Side-chain substitutions in a minibinder against a bacterial carrier domain

The site on this bacterial carrier domain-containing protein posed a problem of mixed chemistry. Exposed valine, leucine, methionine and phenylalanine side chains lay among polar and charged groups, so a binder had to cover nonpolar surface while compensating any polar group it took out of water.

Target sequence: MDKNQINYIVINVIQEYCATNGLVIKDLDKDTPLIGSARILDSMGLVNIVVDIETAFLDEDIEISLTSETAMSGRISPFRTIGSLCNFIARQLGLEE

Starting sequence of the 80-residue minibinder: SRRERRRRIRRLEVNLRKRPRMLFIDYNDIMNEIIDVWEETGSLEAYKEAKKEGEKRWKKILKEAEEFVKKTEKLLKEEQ

Backbone model:
């Protein structure tokens, strides 16, 4: 599992959620906001993609948690953007410092 | 299939269980935005306005969360 695979999984989950819910969002990238006033999804959407991302990694026999104390205790939320979320996952898997 | 139904049920149950932690993320984002206004401006008036806006955003989020619970519980009943 490398950072490109992490990015692919995360973006794929978000794209599938948008398709299923009739949301037309183009150009998903590392800077796409997931929380805040400019976020692309409402609170419900964020819950759904968090669960679906965890499930997608589990299907690869990799257990991650996006709602751990580490995710909640940081000064800067891992949910700010797609990029920060992918970096958080990479750190959890030991791929980055 | 029976396996797929069980997977759908578990997904819905996890969504309900994770909701409080995800709400905390939204709350913290709102609080940090209010704090940023204070730190950037030092203005009591700007701070009070940011608080009012934060309250409106939080009320909307809580309403969305209530609707999410109702929708999820309905889907769970339909799967059983």
């Amino acid at each position: 599992m490398d950072k490109n695979q992490i990015n692919y999984i995360v973006i794929n989950v978000i794209q599938e959620y948008c398709a299923t819910n009739g949301l037309v969002i183009k150009d998903l990238d590392k800077d796409t906001p997931l929380i805040g006033s400019a976020r692309i999804l409402d609170s419900m959407g964020l819950v759904n993609i968090v669960v679906d991302i965890e499930t997608a990694f589990l299907d690869e026999d990799i257990e991650i948690s996006l709602t751990s104390e580490t995710a909640m205790s940081g000064r800067i939320s891992p949910f700010r953007t797609i990029g920060s979320l992918c970096n958080f996952i990479a750190r959890q898997l030991g791929l980055e410092e | 299939s029976r396996r797929e139904r069980r997977r759908r049920i578990r997904r819905l149950e996890v969504n309900l269980r994770k909701r409080p932690r995800m709400l905390f993320i939204d709350y913290n984002d709102i609080m940090n935005e209010i704090i940023d206004v204070w730190e950037e401006t030092g203005s009591l008036e700007a701070y009070k306005e940011a608080k009012k806006e934060g309250e409106k955003r939080w009320k909307k989020i809580l309403k969305e969360a209530e609707e999410f619970v109702k929708k999820t519980e309905k889907l769970l009943k339909e799967e059983q």

All structures and outcomes here were predictions, with no affinity measurements behind them. In the starting model, the binder's first helix lay across a helical stretch of the target bearing Val47, Asn48 and Val51, and also reached target Ile35, Thr67, Met72 and Phe79. Its second helix met target Met44. Each mutant was made from, and compared with, the reference, meaning the best design up to that point.

1. By the model's reckoning, the M22Y mutant was a far weaker binder than the starting design. Binder Met22, in the first helix, had nestled among target Leu46, Val47, Val50 and Phe79, and with tyrosine there no reliable complex emerged. A rigid ring tipped with a hydroxyl probably fitted poorly into a nonpolar hollow that accommodated flexible methionine.

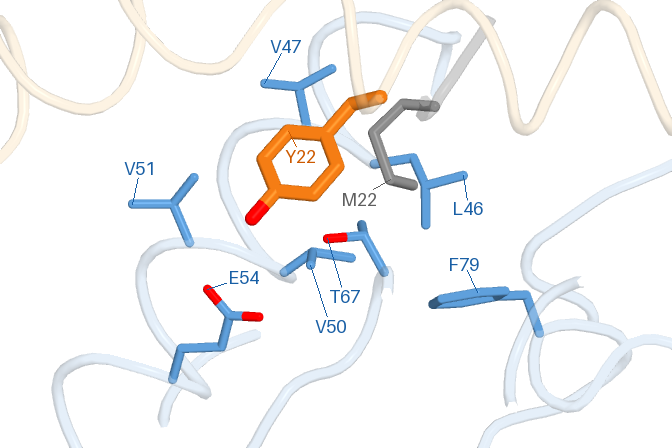
M22Y beside target Leu46, Val47, Val50 and Phe79, with the old side chain in gray, the new one in orange and target residues in blue. Here and below, any dashes link polar atoms that lie close in one sampled model; the text follows the consensus of the predictions, so the two can differ.

2. Applied together, M22F and F68L were predicted to be detrimental to binding. Binder Met22 had occupied the hollow while Phe68, on the second helix, leaned against target Met44. The mutant could not be placed with confidence. A ring at position 22 may again have been awkward, even without the hydroxyl, but the smaller side chain at 68 could also have been responsible.

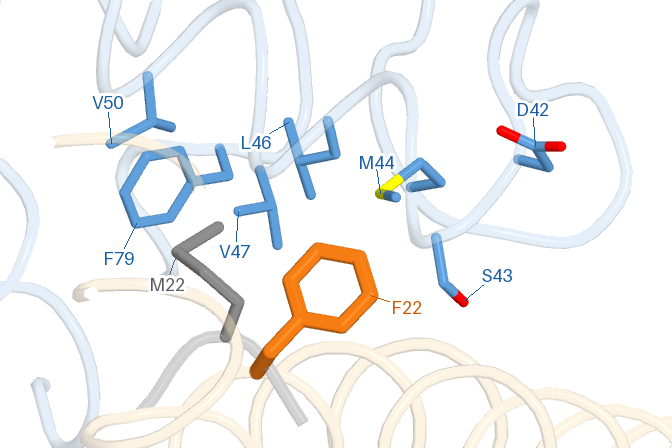
M22F with nearby target residues, including Leu46, Val47, Val50 and Phe79.

3. The substitution was N15L, and the computed hold on the target became much tighter. Binder Asn15 had rested against target Val47 and Val51 and hydrogen-bonded to Asn48. Leucine gave up that bond but lay against the same residues. Covering the valines with hydrocarbon was apparently worth more than a hydrogen bond from an amide that was costly to desolvate. This mutant became the reference.

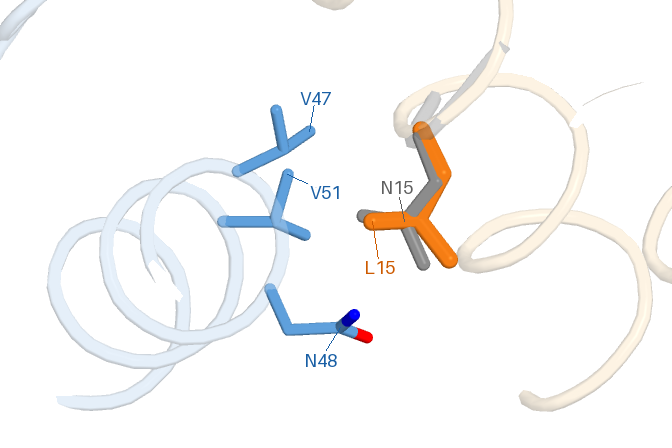
N15L against target Val47, Asn48 and Val51.

4. Once R21E and F68A were introduced, the modelled interaction weakened greatly. Binder Arg21 had stretched along target Thr67 and Met72, hydrogen-bonding to the Thr67 backbone, and binder Phe68 had covered target Met44. No convincing bound arrangement remained. Glutamate could not donate that bond and alanine had little of the ring's surface, so either substitution might have done the damage.

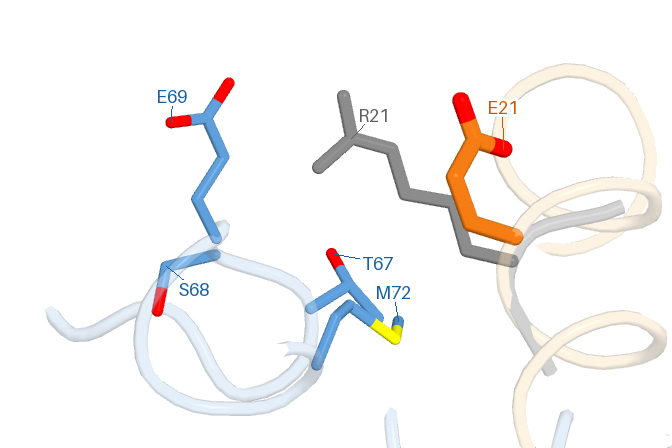
R21E, overlaid on the earlier design's pose, near target Thr67, Ser68, Glu69 and Met72.

5. With I25S and E33H in the binder, its expected affinity fell sharply. Binder Ile25 had sat against target Met72 and Phe79, whereas binder Glu33 had no persistent partner on the target. The mutant's position was uncertain. Putting a small polar serine against that nonpolar patch seemed the likelier cause, although it was not tested alone.

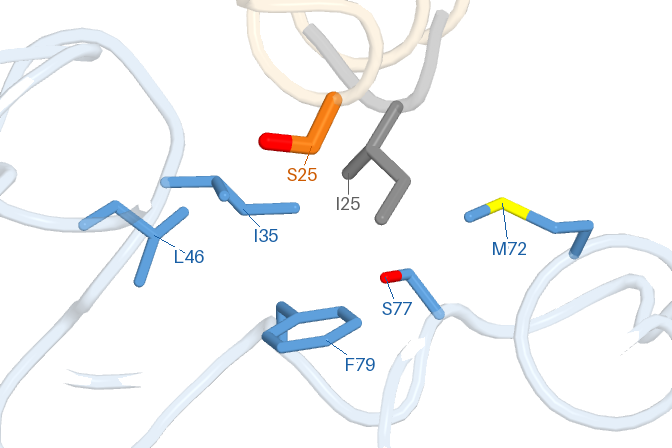
I25S, superimposed on the earlier design's pose, with target Ile35, Leu46, Met72 and Phe79.

6. The model rated the I25M, D26L mutant a far weaker binder than the reference. Binder Met25 retained target Met72 and Phe79 and also reached Thr67 and Ala71. Binder Asp26 had made a salt bridge with target Arg39 and a hydrogen bond to Ser43, while leucine merely leaned on Ser43. Binder Asp29 also lost its hydrogen bond to the target Gly36 backbone. The wider nonpolar contact may have failed to repay these polar losses, or methionine may have fitted less well than isoleucine.

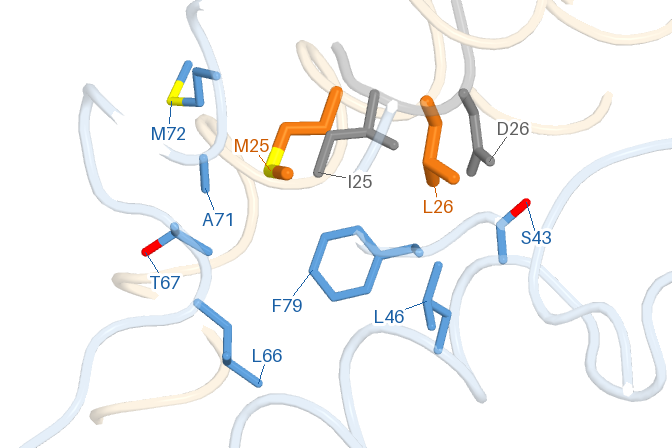
I25M and D26L among target Ser43, Thr67, Ala71, Met72 and Phe79.

7. Applied to the reference, L15V was predicted to be roughly neutral for binding. The shorter side chain stayed against target Asn48 and Val51 but no longer reached Val47, while binder Met22 picked up target Thr67. A compact aliphatic group over Val51 seemed to supply most of what this position needed. Leu15 was retained.

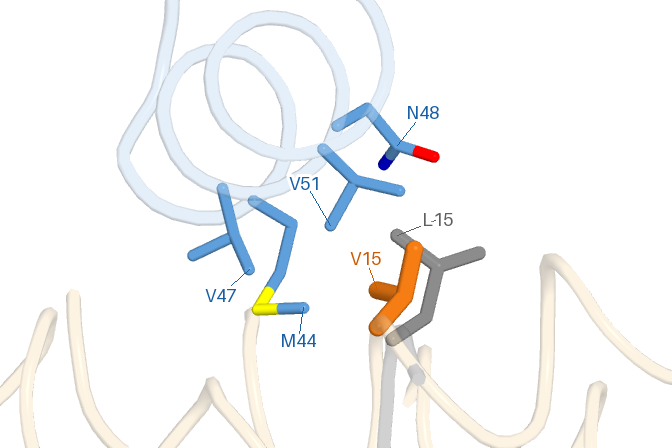
L15V beside target Met44, Val47, Asn48 and Val51.

8. With R11N, the binder's predicted hold on the target was much looser. Binder Arg11, early in the first helix, had hydrogen-bonded to target Asn48 and formed a salt bridge with Asp52. The mutant gave no trustworthy complex. Asparagine, being short and neutral, presumably could replace neither the reach nor the charge of arginine.

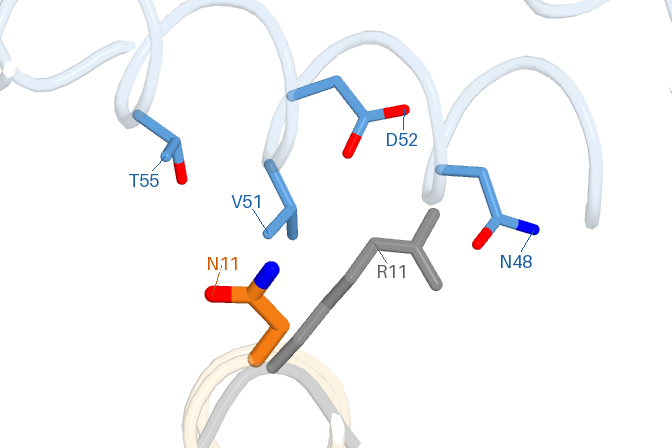
R11N facing target Asn48, Val51, Asp52 and Thr55.

9. Once D29Y was introduced, the computed interaction weakened. Binder Asp29 had touched target Ile35 and accepted a hydrogen bond from the backbone of Gly36. Tyrosine lay against both of these loop residues but made no such bond, suggesting that a small carboxylate suited the loop better than a broad ring.

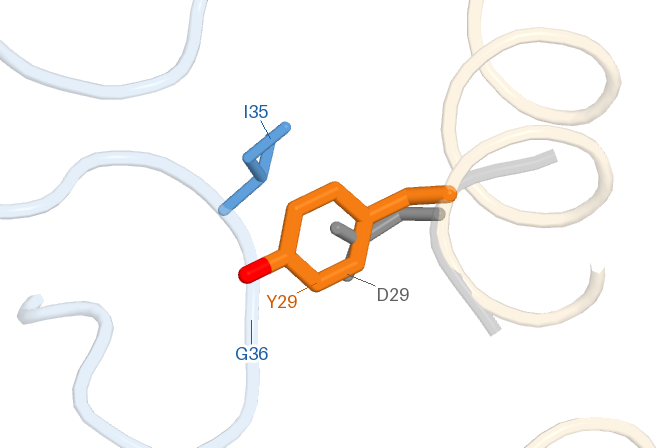
D29Y next to target Ile35 and Gly36.

10. When the binder carried R11F and D26E, its predicted affinity dropped steeply. Binder Arg11 had engaged target Asn48 and Asp52, and binder Asp26 had engaged target Arg39 and Ser43. The model found no dependable placement for the mutant. Since glutamate preserved the charge at 26, and removing Arg11 alone had already been costly, R11F was the stronger suspect, though the longer acid could have contributed.

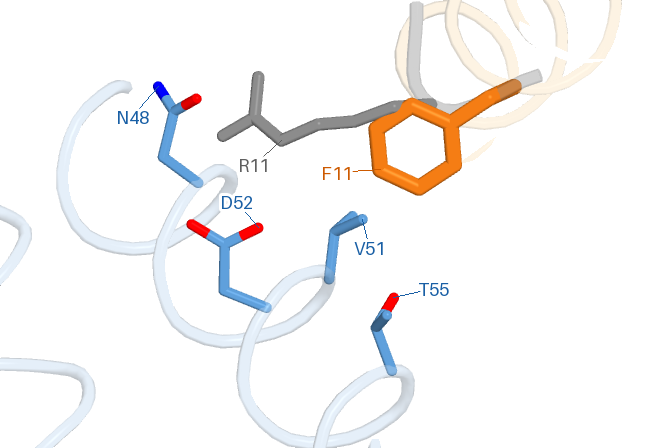
R11F, laid onto the earlier design's pose, with target Asn48, Val51, Asp52 and Thr55.

11. In the model's estimation, the V14L, D26F mutant was a stronger binder than the reference. Binder Leu14 rested on target Val51, as valine had. Binder Phe26 surrendered the aspartate's salt bridge and hydrogen bond, and instead spread over target Ser43, Leu46 and Val47. The ring thus reached nonpolar surface that leucine at 26 had not, a plausible source of the gain, although V14L could have shared in it. On the binder's second helix, Glu64 was no longer close to target Asp42, but Arg57 now approached the like-charged target Arg39. Both substitutions were carried forward.

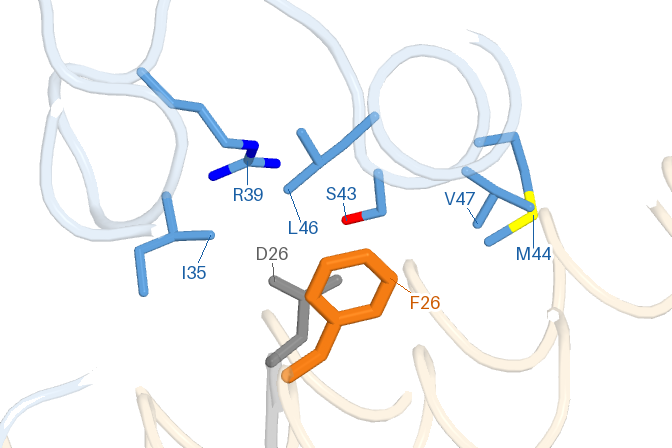
D26F among target Arg39, Ser43, Leu46 and Val47.

12. Together, R11K and K18N were predicted to be highly detrimental to binding. Binder Lys11 preserved the arginine's links to target Asn48 and Asp52. Binder Asn18 still touched target Val51 and hydrogen-bonded to Thr67, but lacked the lysine's salt bridge with Glu54 and its packing against Thr67. The contacts therefore pointed to position 18, without excluding a cost from the conservative exchange at 11.

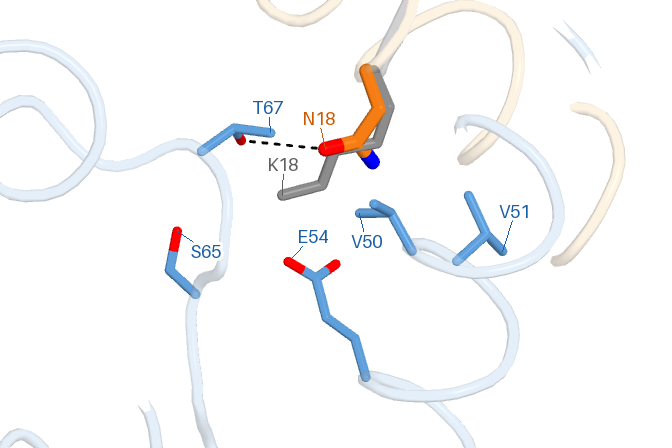
K18N near target Val50, Val51, Glu54 and Thr67.

13. The substitutions were L15M and R57H, and the modelled grip loosened. Binder Met15 kept target Asn48 and Val51 but lost Val47, as did binder Phe26 and Phe68. Binder His57 hydrogen-bonded to target Arg39, while binder Glu64 gained a bond to target Ser43 but again neared the acidic Asp42. Valine at 15 had lost Val47 without penalty, so the wider uncovering of that residue, or the changes along the second helix, seemed a better explanation.

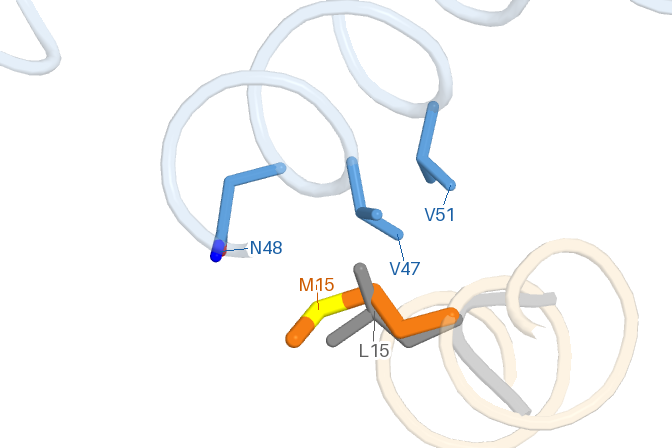
L15M against target Val47, Asn48 and Val51.

14. After R57T and I61Q were introduced into the second helix, the predicted interaction weakened. Binder Thr57 removed the positive charge near target Arg39 but made no lasting contact itself. Binder Gln61 touched target Ser43, as isoleucine had, and added a hydrogen bond to it, while binder Ala65 came away from target Met44. Lost nonpolar contact may have outweighed the apparent polar gains, though neither substitution was isolated.

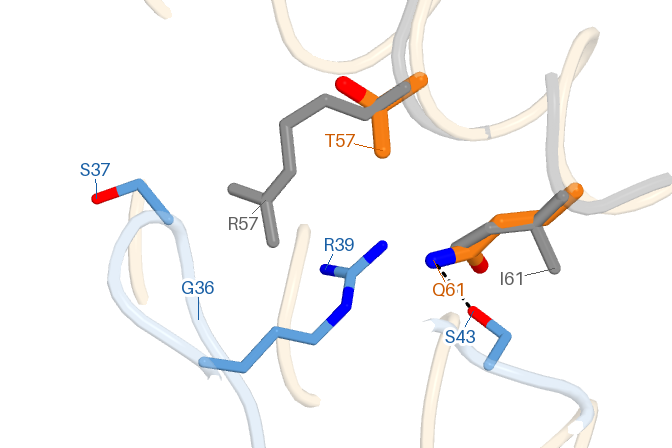
I61Q and R57T beside target Gly36, Ser37, Arg39 and Ser43.

15. With I35Y in the binder, its expected affinity held about steady. The binder's Ile35, far along the first helix, only grazed target Arg75, and tyrosine did likewise. The position was probably too peripheral for the ring to matter, and the substitution was not kept.

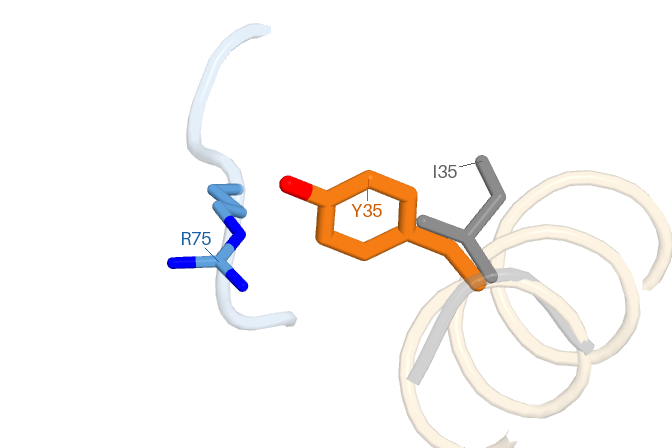
Binder I35Y near target Arg75.

16. By the model's reckoning, the D29R, R57W mutant bound more weakly than the reference. Binder Arg29 stayed against target Ile35, but lost the hydrogen bond to the Gly36 backbone and brought positive charge close to target Arg80. Binder Trp57 lay against target Gly36 and Arg39 in place of a like-charge approach. Position 29 looked the likelier source of the loss, consistent with D29Y, but the tryptophan could not be cleared.

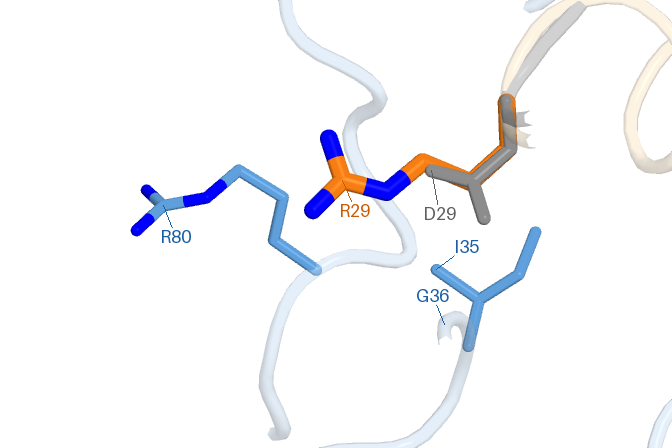
D29R with target Ile35, Gly36 and Arg80.

17. Applied to the reference, E39D was predicted to be essentially neutral for binding. Binder Glu39 had formed a salt bridge with target Arg75, whereas the shorter aspartate found no regular partner. An ion pair at the rim, presumably well exposed to water, seemed to contribute little. The reference kept Glu39.

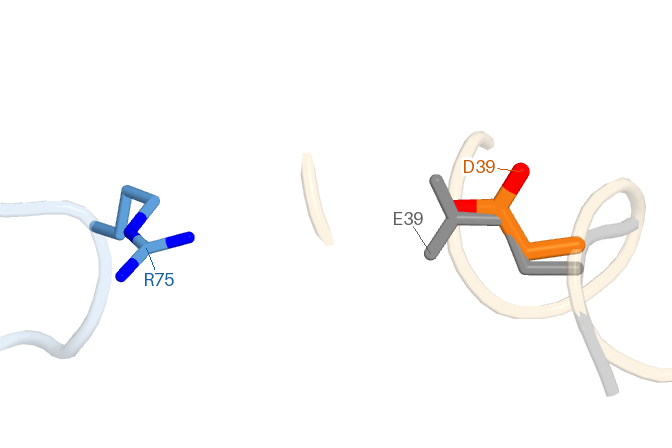
Binder E39D near target Arg75.

18. With R19V and R21V, the computed hold on the target was tighter. Binder position 19 only brushed target Val47, before and after. Binder Val21 lost the arginine's hydrogen bond to the target Thr67 backbone but remained against Thr67 and Met72. Binder Lys18 gained target Val50, while binder Met22 and Phe68 lost target Thr67 and Val47, respectively. These contacts did not clearly explain the gain, though valines may have been cheaper to desolvate and immobilize than arginines. This mutant became the reference.

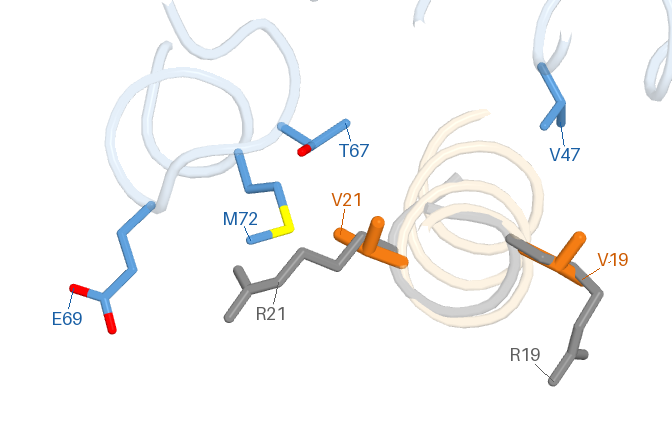
R21V and R19V with target Val47, Thr67, Glu69 and Met72.

19. Once V21Q and M22I were introduced, the modelled interaction persisted at about the same strength. Binder Gln21 hydrogen-bonded to the backbone and side chain of target Thr67 but left Met72. Binder Ile22 kept target Leu46, Val47 and Val50 but fell short of Phe79. Among other shifts, binder Asn32 gained a hydrogen bond to target Arg75. New polar contacts may have balanced the lost packing, and neither substitution was kept.

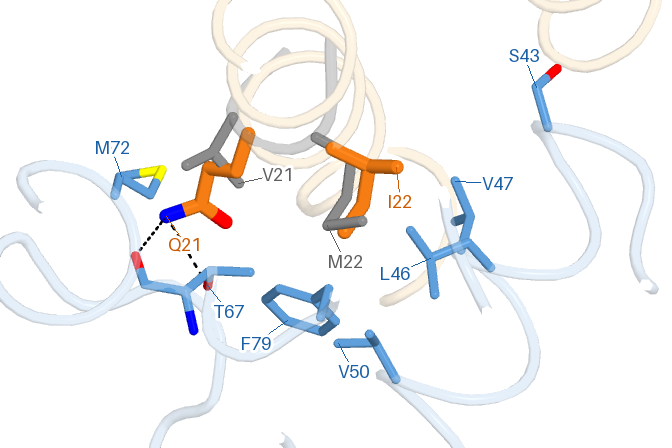
M22I and V21Q among target Leu46, Val47, Val50, Thr67, Met72 and Phe79.

The best design overall was mutant 18, which carried V14L, N15L, R19V, R21V and D26F. It gave a confidently modelled interface and was predicted to bind far better than the starting design.

Final sequence: SRRERRRRIRRLELLLRKVPVMLFIFYNDIMNEIIDVWEETGSLEAYKEAKKEGEKRWKKILKEAEEFVKKTEKLLKEEQ

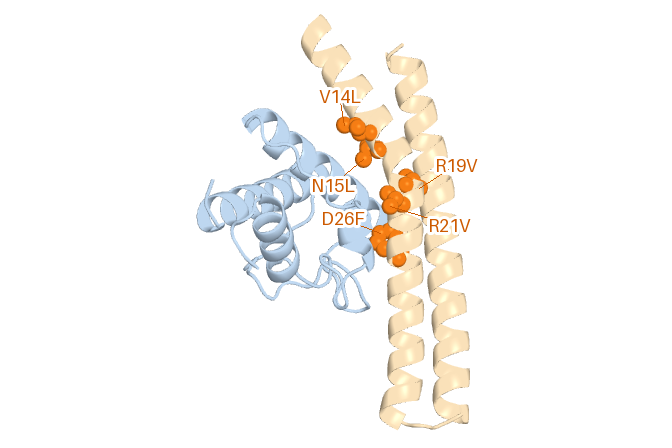
The whole final complex, with the target in pale blue, the binder in pale orange and the side chains that differ from the start as orange spheres.

Taken together, the predictions favored a nonpolar face along the binder's first helix. The clearest preference was for leucine or valine at binder position 15, over target Val51. Binder position 22 suited methionine in the hollow formed by target Leu46, Val47, Val50 and Phe79, with isoleucine tolerated alongside V21Q, and binder Ile25 covered target Met72 and Phe79. Binder Leu14 with Phe26, and Val19 with Val21, were favored as pairs. On the binder's second helix, Ile61, Ala65 and Phe68 added nonpolar support around target Ser43 and Met44.

Around that face, the predictions favored long cations at binder positions 11 and 18, arginine reaching target Asp52 and lysine reaching target Glu54. They also preferred aspartate at binder position 29, beside target Ile35, although its backbone hydrogen bond was not evident in the final model. The substitutions tried at binder positions 35 and 39 mattered little, and replacing binder Arg57 never helped in the combinations tested, despite its like-charged neighbor. The choices to avoid were an aromatic ring at 22, asparagine at 11 or 15, bulky residues at 29 and, on the less certain evidence of paired substitutions, a short neutral residue at 18, an acid at 21, a small polar residue at 25 or a smaller side chain at 68.